Q: A lone tyrosine sits in a loop of the target site, among lysines, serines and small nonpolar residues. The target is a Muldoonvirus phage protein, possibly just one domain of it: MSSKLNVRKFGIVKLKEMSDNAWLNIAGIDATSSTGIKLKKLEGQLIEDAVVFDEYDDGIYLDTWVDARALGAYCLPFSFFEVVSGEVE

The starting binder is an antibody Fv: VH: EVQLVESGAEVKKPGASVKVSCKASGYTSTDVNMHWVRQAPGQRLEWMGWINLDDGQTKYSQKFQDRVTITRDTSASTAYMELSSLRSEDTAIYYCAREPEYEDEDDISDNFGEPAYWGQGTLVTVSS VL: QSALTQPASVSGSPGQSITISCTGTSSDIGRGDDVSWFQQHPGKAPKLMLYDVSKRASGVSSRFSGSKSGNTASLTISGLQAEDEADYYCSSLAIRGMIVFGGGTKLTVL

Computed backbone of the complex, before any changes:
Amino acid sequence: MSSKLNVRKFGIVKLKEMSDNAWLNIAGIDATSSTGIKLKKLEGQLIEDAVVFDEYDDGIYLDTWVDARALGAYCLPFSFFEVVSGEVE
Amino acid sequence: EVQLVESGAEVKKPGASVKVSCKASGYTSTDVNMHWVRQAPGQRLEWMGWINLDDGQTKYSQKFQDRVTITRDTSASTAYMELSSLRSEDTAIYYCAREPEYEDEDDISDNFGEPAYWGQGTLVTVSS
Amino acid sequence: QSALTQPASVSGSPGQSITISCTGTSSDIGRGDDVSWFQQHPGKAPKLMLYDVSKRASGVSSRFSGSKSGNTASLTISGLQAEDEADYYCSSLAIRGMIVFGGGTKLTVL
Repeated sequence: MSSKLNVRKFGIVKLKEMSDNAWLNIAGIDATSSTGIKLKKLEGQLIEDAVVFDEYDDGIYLDTWVDARALGAYCLPFSFFEVVSGEVE
Repeated sequence: EVQLVESGAEVKKPGASVKVSCKASGYTSTDVNMHWVRQAPGQRLEWMGWINLDDGQTKYSQKFQDRVTITRDTSASTAYMELSSLRSEDTAIYYCAREPEYEDEDDISDNFGEPAYWGQGTLVTVSS
Repeated sequence: QSALTQPASVSGSPGQSITISCTGTSSDIGRGDDVSWFQQHPGKAPKLMLYDVSKRASGVSSRFSGSKSGNTASLTISGLQAEDEADYYCSSLAIRGMIVFGGGTKLTVL
């Protein structure tokens, strides 16, 4: 069954302004879609209580993602974020 | 009132695939999620995934991600769930469930509602 | 994706109050306020009763209330009635965009 997630927690991160190509090719999100438009409104904003976790497929690392209340049901690549407040426990 | 009507019961053999449809009416916005949830006889509810009906973004349960595909056809007001490589333990009632319209559509943190409207359920029986 | 922990059953008499607990982790119940409760009568689809921890769905009696503390959410039914006899499920939005259901609680009204 599923194993425990290996997560890291940061007090504050900042969502960077990213190109439409980065949104599509890295995040898998069409920047012109309803989801993309809403998420891009968070660019430049500080996001509290970020949870960061790695994604694997059959033991092969795929990417590192951020989850936070401000993102609702969506996760974004950790590469889209600048850490502002260091890792917390 | 939002109403969801699912396709009829299915009987399948192990190894086959099944595709259940869910036709919606009575809504005003497609920018909500549609969930698929199953329940084996006498067992608990089990979430399979959701799809945003407007842009087709999906999220799948880890348990099902290798075998489930959720799609929608906005012109037909219909969502679909296809489960492949069926096993006898996939015998269950499969529900579609739609979120209500969000209070603040522009705030992505509010763009997750709980499934308020449920279809009648589709029994899928997998027998050898 | 472990199920949220609910008691297998609870019981109460007409007119009493009962509480059903739903315990998870900081990755689901403790993540935020996206916690819901569903009622399911035999042979029927689930019905949304509460969402966002404590908000009642349309048409749901004020006898149903909800709360959350840490990693545990609670559903309280006051003024228990025979029609409340059903299975009750909690659910939560977890990290990674996952939805987690509880194992369910059978409520018996004696």

How should I read what follows?

A: Every structure, and every gain, loss or tie, is a computed estimate rather than a measurement. H: and L: mark the binder's heavy and light chains, each numbered sequentially; unprefixed residues, like that tyrosine, Y74, are the target's. Each round is compared with the reference, the best design so far.

Q: Does H:W50I+H:D55T give better predicted affinity than the starting design?

A: No, far poorer. In CDR-H2, H:W50 rests against Y74, while H:D55 touches S33 and hydrogen-bonds to S34 and T35 at the start of a helix. The variant has no reliable pose, and the two substitutions cannot be judged separately.

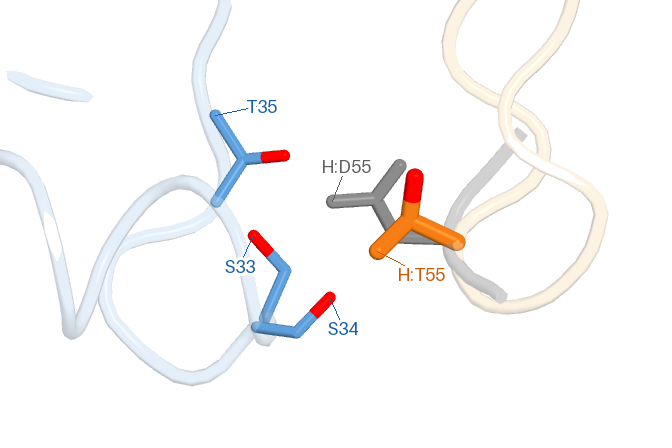
H:D55T near S33, S34 and T35, overlaid on the earlier pose, with the old side chain gray, the new orange and the target blue. Each close-up shows one of several predicted models, with close polar atoms joined by dashes; the description keeps to bonds found in a majority of the models.

Q: Hypothetically, would H:D55S alone make binding worse or better?

A: Far worse, by prediction, again without a trustworthy pose. Serine is shorter and uncharged, so it probably cannot reproduce the carboxylate's hydrogen bonds.

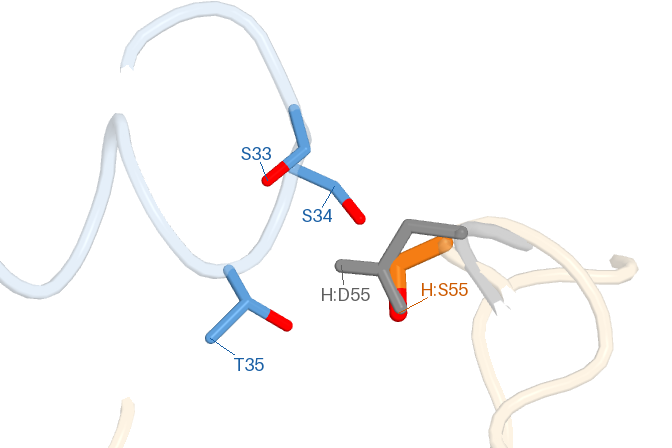
H:D55S near S33, S34 and T35, overlaid on the earlier pose.

Q: Is H:D55G+L:L93I predicted to be a stronger binder than the reference, or a weaker one?

A: A weaker one. Glycine has no side chain to offer S34 and T35, and the CDR-L3 substitution reshapes a leucine that touches A73. With the pose uncertain, neither effect can be traced.

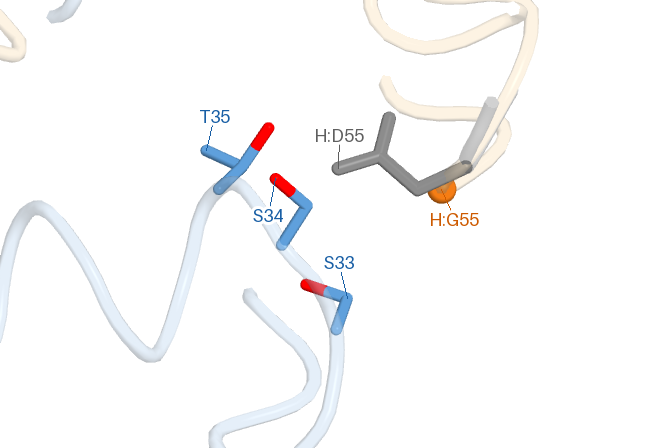
H:D55G with S33, S34 and T35.

Q: Rate L:R31V+L:L93R as positive, negative or null for affinity.

A: Null, by prediction. In CDR-L1, L:R31 forms a salt bridge with D67 and hydrogen-bonds to the backbone of A68 and G72. Valine merely grazes V51, but L:R93 gives up the A73 contact and takes over all three interactions. This patch seems to accept an arginine from either loop.

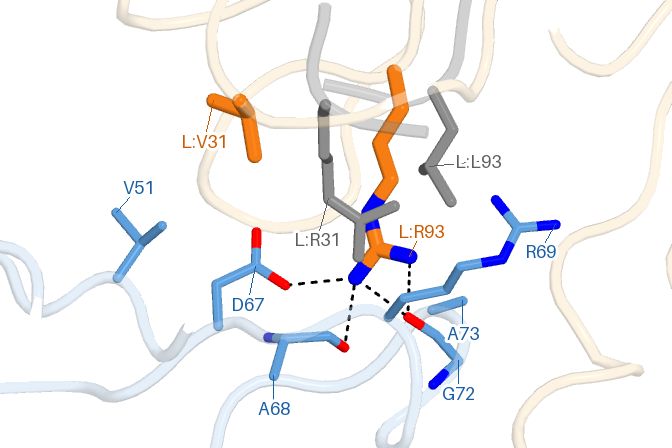
L:R31V and L:L93R with V51, D67, A68, R69, G72 and A73.

Q: Does H:E105D+H:P115F improve on the reference's affinity?

A: Yes, greatly, in the prediction, so it becomes the reference. The contacts do not readily explain why: neither new CDR-H3 residue steadily touches the target, and position H:105 loses its backbone hydrogen bond to K38. Elsewhere H:Y102 replaces H:N111 in leaning against K38, H:Q57 meets T35, and the L:R96 backbone bonds to D67. The pair may work by reshaping the loop.

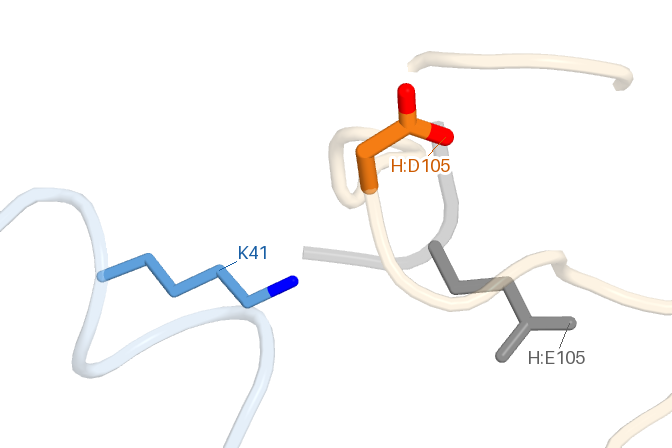
H:E105D near K41, with the old binder overlaid on the new pose.

Q: Would H:D55N make binding worse or better?

A: Much worse, as modelled. Asparagine keeps a hydrogen bond to T35 but loses the T35 backbone and the S33 contact. It is nearly aspartate's shape, so charge probably matters: the first turn of a helix exposes backbone NH groups that suit a carboxylate.

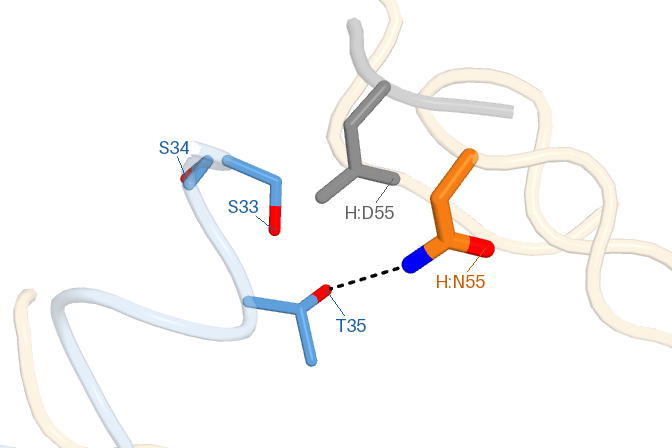
H:D55N with S33, S34 and T35.

Q: Which describes H:D31R+H:I108P, a stronger binder or a weaker one?

A: A weaker one is predicted. In CDR-H1, H:D31 pairs with K38; arginine forfeits that salt bridge, carries the lysine's own charge and only brushes S34. In CDR-H3, proline keeps the isoleucine's contacts with K38, L39, L71 and Y74 and adds L42. The charge reversal is a plausible cause, though proline may also strain the loop.

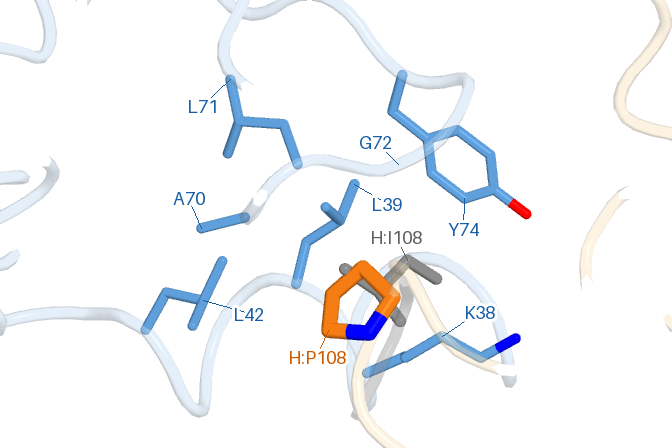
H:I108P with K38, L39, L42, A70, L71, G72 and Y74.

Q: How does H:I108L rate: positive, negative or null?

A: Negative, in the model. Leucine touches the same four residues, but H:Y102 leaves K38, H:S109 leaves A70, and L:R96 loses its bond to D67. This nonpolar pocket appears sensitive to shape, with isoleucine's branching seating the loop better.

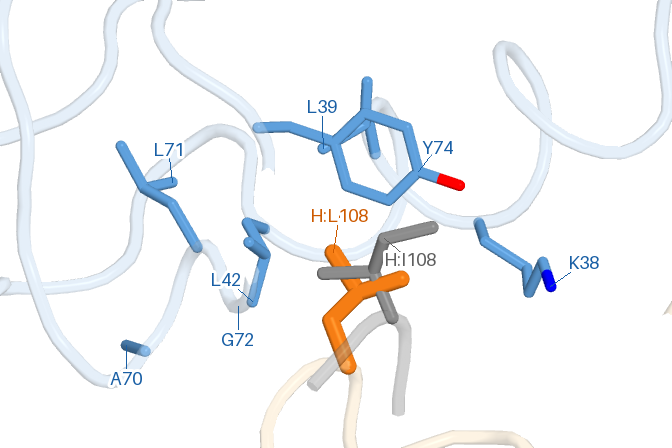
H:I108L with K38, L39, L42, A70, L71, G72 and Y74.

Q: Does H:Q57M+H:F112I give better affinity than the reference?

A: Yes, better predicted affinity, and both are carried forward. Methionine lies against T35 as glutamine does, but with a nonpolar tip. In CDR-H3, isoleucine keeps the phenylalanine's contact with A73 and adds G72. Either could be improving the fit.

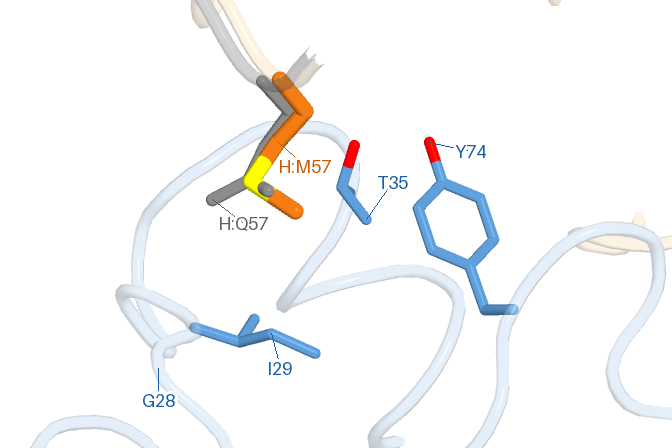
H:Q57M with G28, I29, T35 and Y74.

Q: Hypothetically, would H:M57D be worse at binding, or better?

A: Far worse, computationally. Aspartate trades the T35 contact for a hydrogen bond to Y74, while H:Y102, L:I95 and L:R96 each lose an interaction. A short, charged side chain probably suits this partly nonpolar surface poorly, especially near the acidic H:D54 and H:D55.

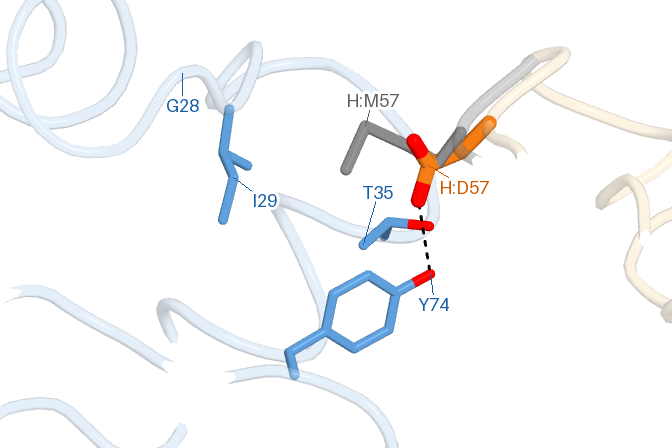
H:M57D with G28, I29, T35 and Y74.

Q: Is L:S26H+L:R31G a stronger binder or a weaker one?

A: The prediction is weaker. Histidine gives CDR-L1 a new contact and hydrogen bond with K9, and L:D34 pairs with R69. Glycine, however, abandons D67, A68 and G72, and this time no other arginine steps in, which likely outweighs those additions.

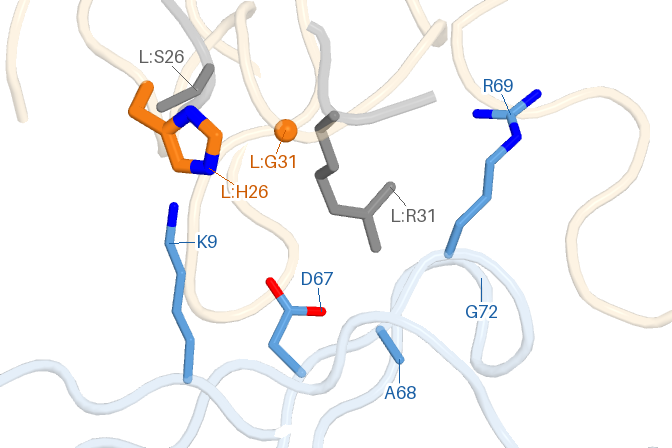
L:S26H and L:R31G with K9, D67, A68, R69 and G72.

Q: Rate H:W50M for affinity.

A: Positive, by prediction, making it the new reference. Methionine still rests against Y74. H:D55 gains hydrogen bonds to S33 and the S34 backbone, and H:M57 reaches I29, although H:I112 leaves G72. A slimmer, flexible side chain may let CDR-H2 settle closer.

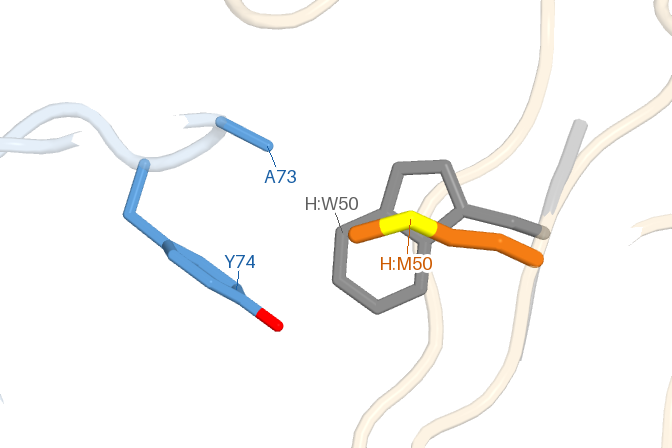
H:W50M with A73 and Y74.

Q: Does H:D55Q bring better affinity?

A: No, it is expected to be far poorer. Glutamine lies against I29 and Y74 instead of bonding to S33, S34 and T35. The pose shifts, and H:D54 loses S34 too. A longer, neutral side chain apparently cannot hold the end of the helix.

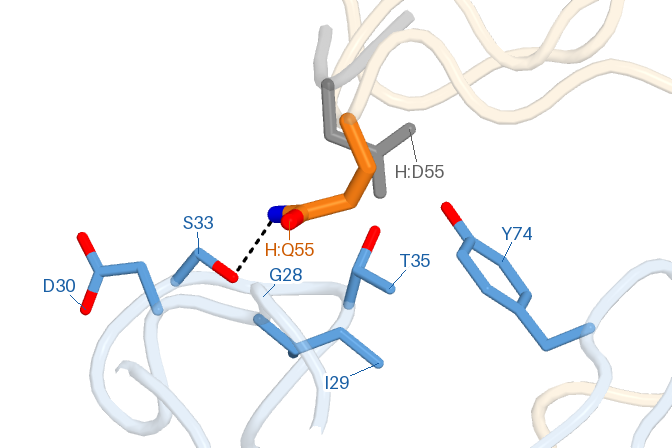
H:D55Q with G28, I29, D30, S33, T35 and Y74, the old binder overlaid on the new pose.

Q: Would H:S109A make binding worse or better?

A: Neither, as computed, so serine stays. Both side chains touch A70 from CDR-H3, suggesting that the hydroxyl contributes little.

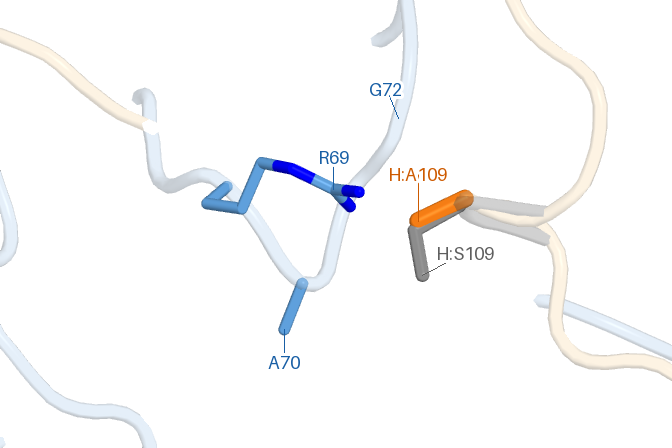
H:S109A with R69, A70 and G72.

Q: Which fits H:D106E+L:R96A better, stronger or weaker?

A: Weaker, in the prediction. With glutamate, CDR-H3 loses the backbone hydrogen bond from H:D106 to K41. In CDR-L3, alanine keeps the F53 contact and the backbone bond to D67 but falls short of L5. Either loss could be responsible.

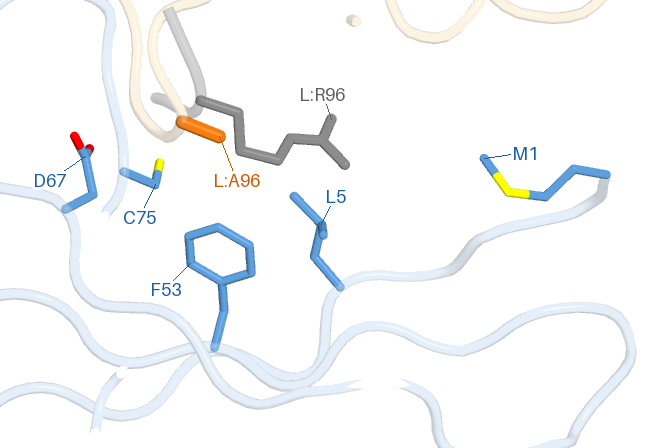
L:R96A with M1, L5, F53, D67 and C75.

Q: On the current reference, is H:D55N positive, negative or null?

A: Strongly negative, as modelled. Asparagine bonds to T35 and Y74 but loses S33 and the backbone of S34 and T35, while H:D54 and H:M57 also lose contacts. The changes to CDR-H2 since the earlier attempt do not seem to ease the need for a carboxylate.

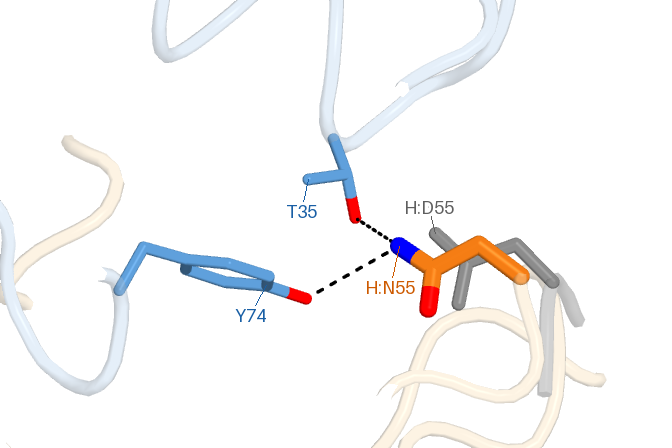
H:D55N with T35 and Y74, the old binder overlaid on the new pose.

Q: Does L:R96L give better affinity than the reference?

A: No, predicted affinity is about equal, so arginine stays. Leucine preserves the contacts with L5 and F53 and the backbone bond to D67. The arginine appears to serve through its hydrocarbon stem rather than its charge.

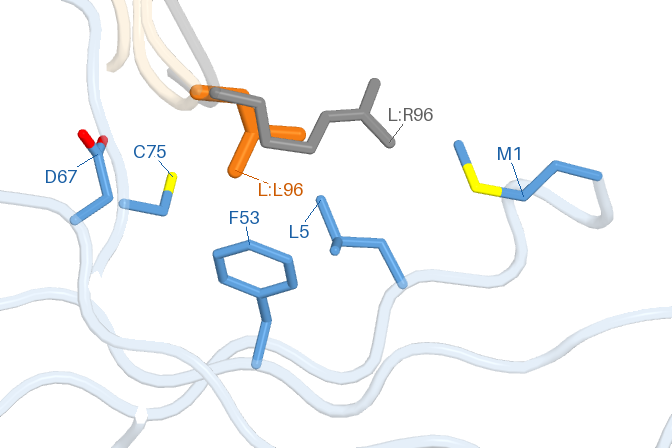
L:R96L with M1, L5, F53, D67 and C75.

Q: Which design is best overall?

A: The one carrying H:W50M+H:Q57M+H:E105D+H:F112I+H:P115F. It is predicted to bind far better than the start, with a confidently modelled interface: VH: EVQLVESGAEVKKPGASVKVSCKASGYTSTDVNMHWVRQAPGQRLEWMGMINLDDGMTKYSQKFQDRVTITRDTSASTAYMELSSLRSEDTAIYYCAREPEYEDDDDISDNIGEFAYWGQGTLVTVSS VL: QSALTQPASVSGSPGQSITISCTGTSSDIGRGDDVSWFQQHPGKAPKLMLYDVSKRASGVSSRFSGSKSGNTASLTISGLQAEDEADYYCSSLAIRGMIVFGGGTKLTVL

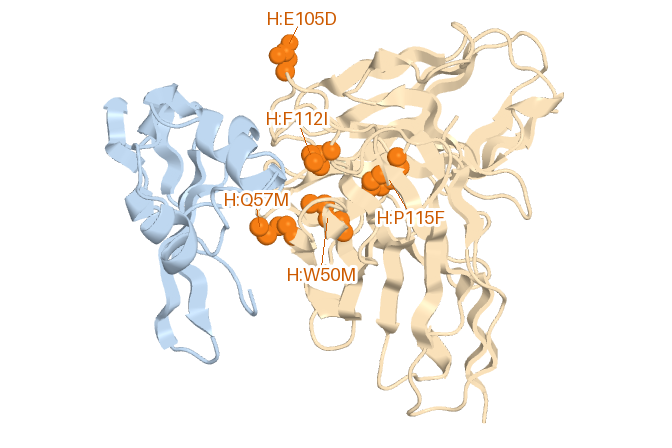
The final complex, with the target pale blue, the binder pale orange and side chains that differ from the start as orange spheres.

Q: What does this target want from a binder?

A: Above all, the predictions favor aspartate at H:55, bonding to S33, S34 and T35, with H:D54 alongside. They favor methionines at H:50 and H:57 around Y74, and isoleucine at H:108 against K38, L39, L71 and Y74. The best design also keeps H:D31 paired with K38 and the H:D106 backbone bonded to K41, though neither is tested alone. H:D105 with H:F115 is favored as a pair, apparently acting indirectly.

From the light chain, they favor an arginine facing D67, A68 and G72, at L:31 or alternatively L:93, and a side chain at L:96 long enough to cover L5 and F53. They argue against neutral replacements for H:D55, aspartate at H:57 and leucine at H:108, and, less certainly, against a positive charge facing K38 or leaving D67 without an arginine.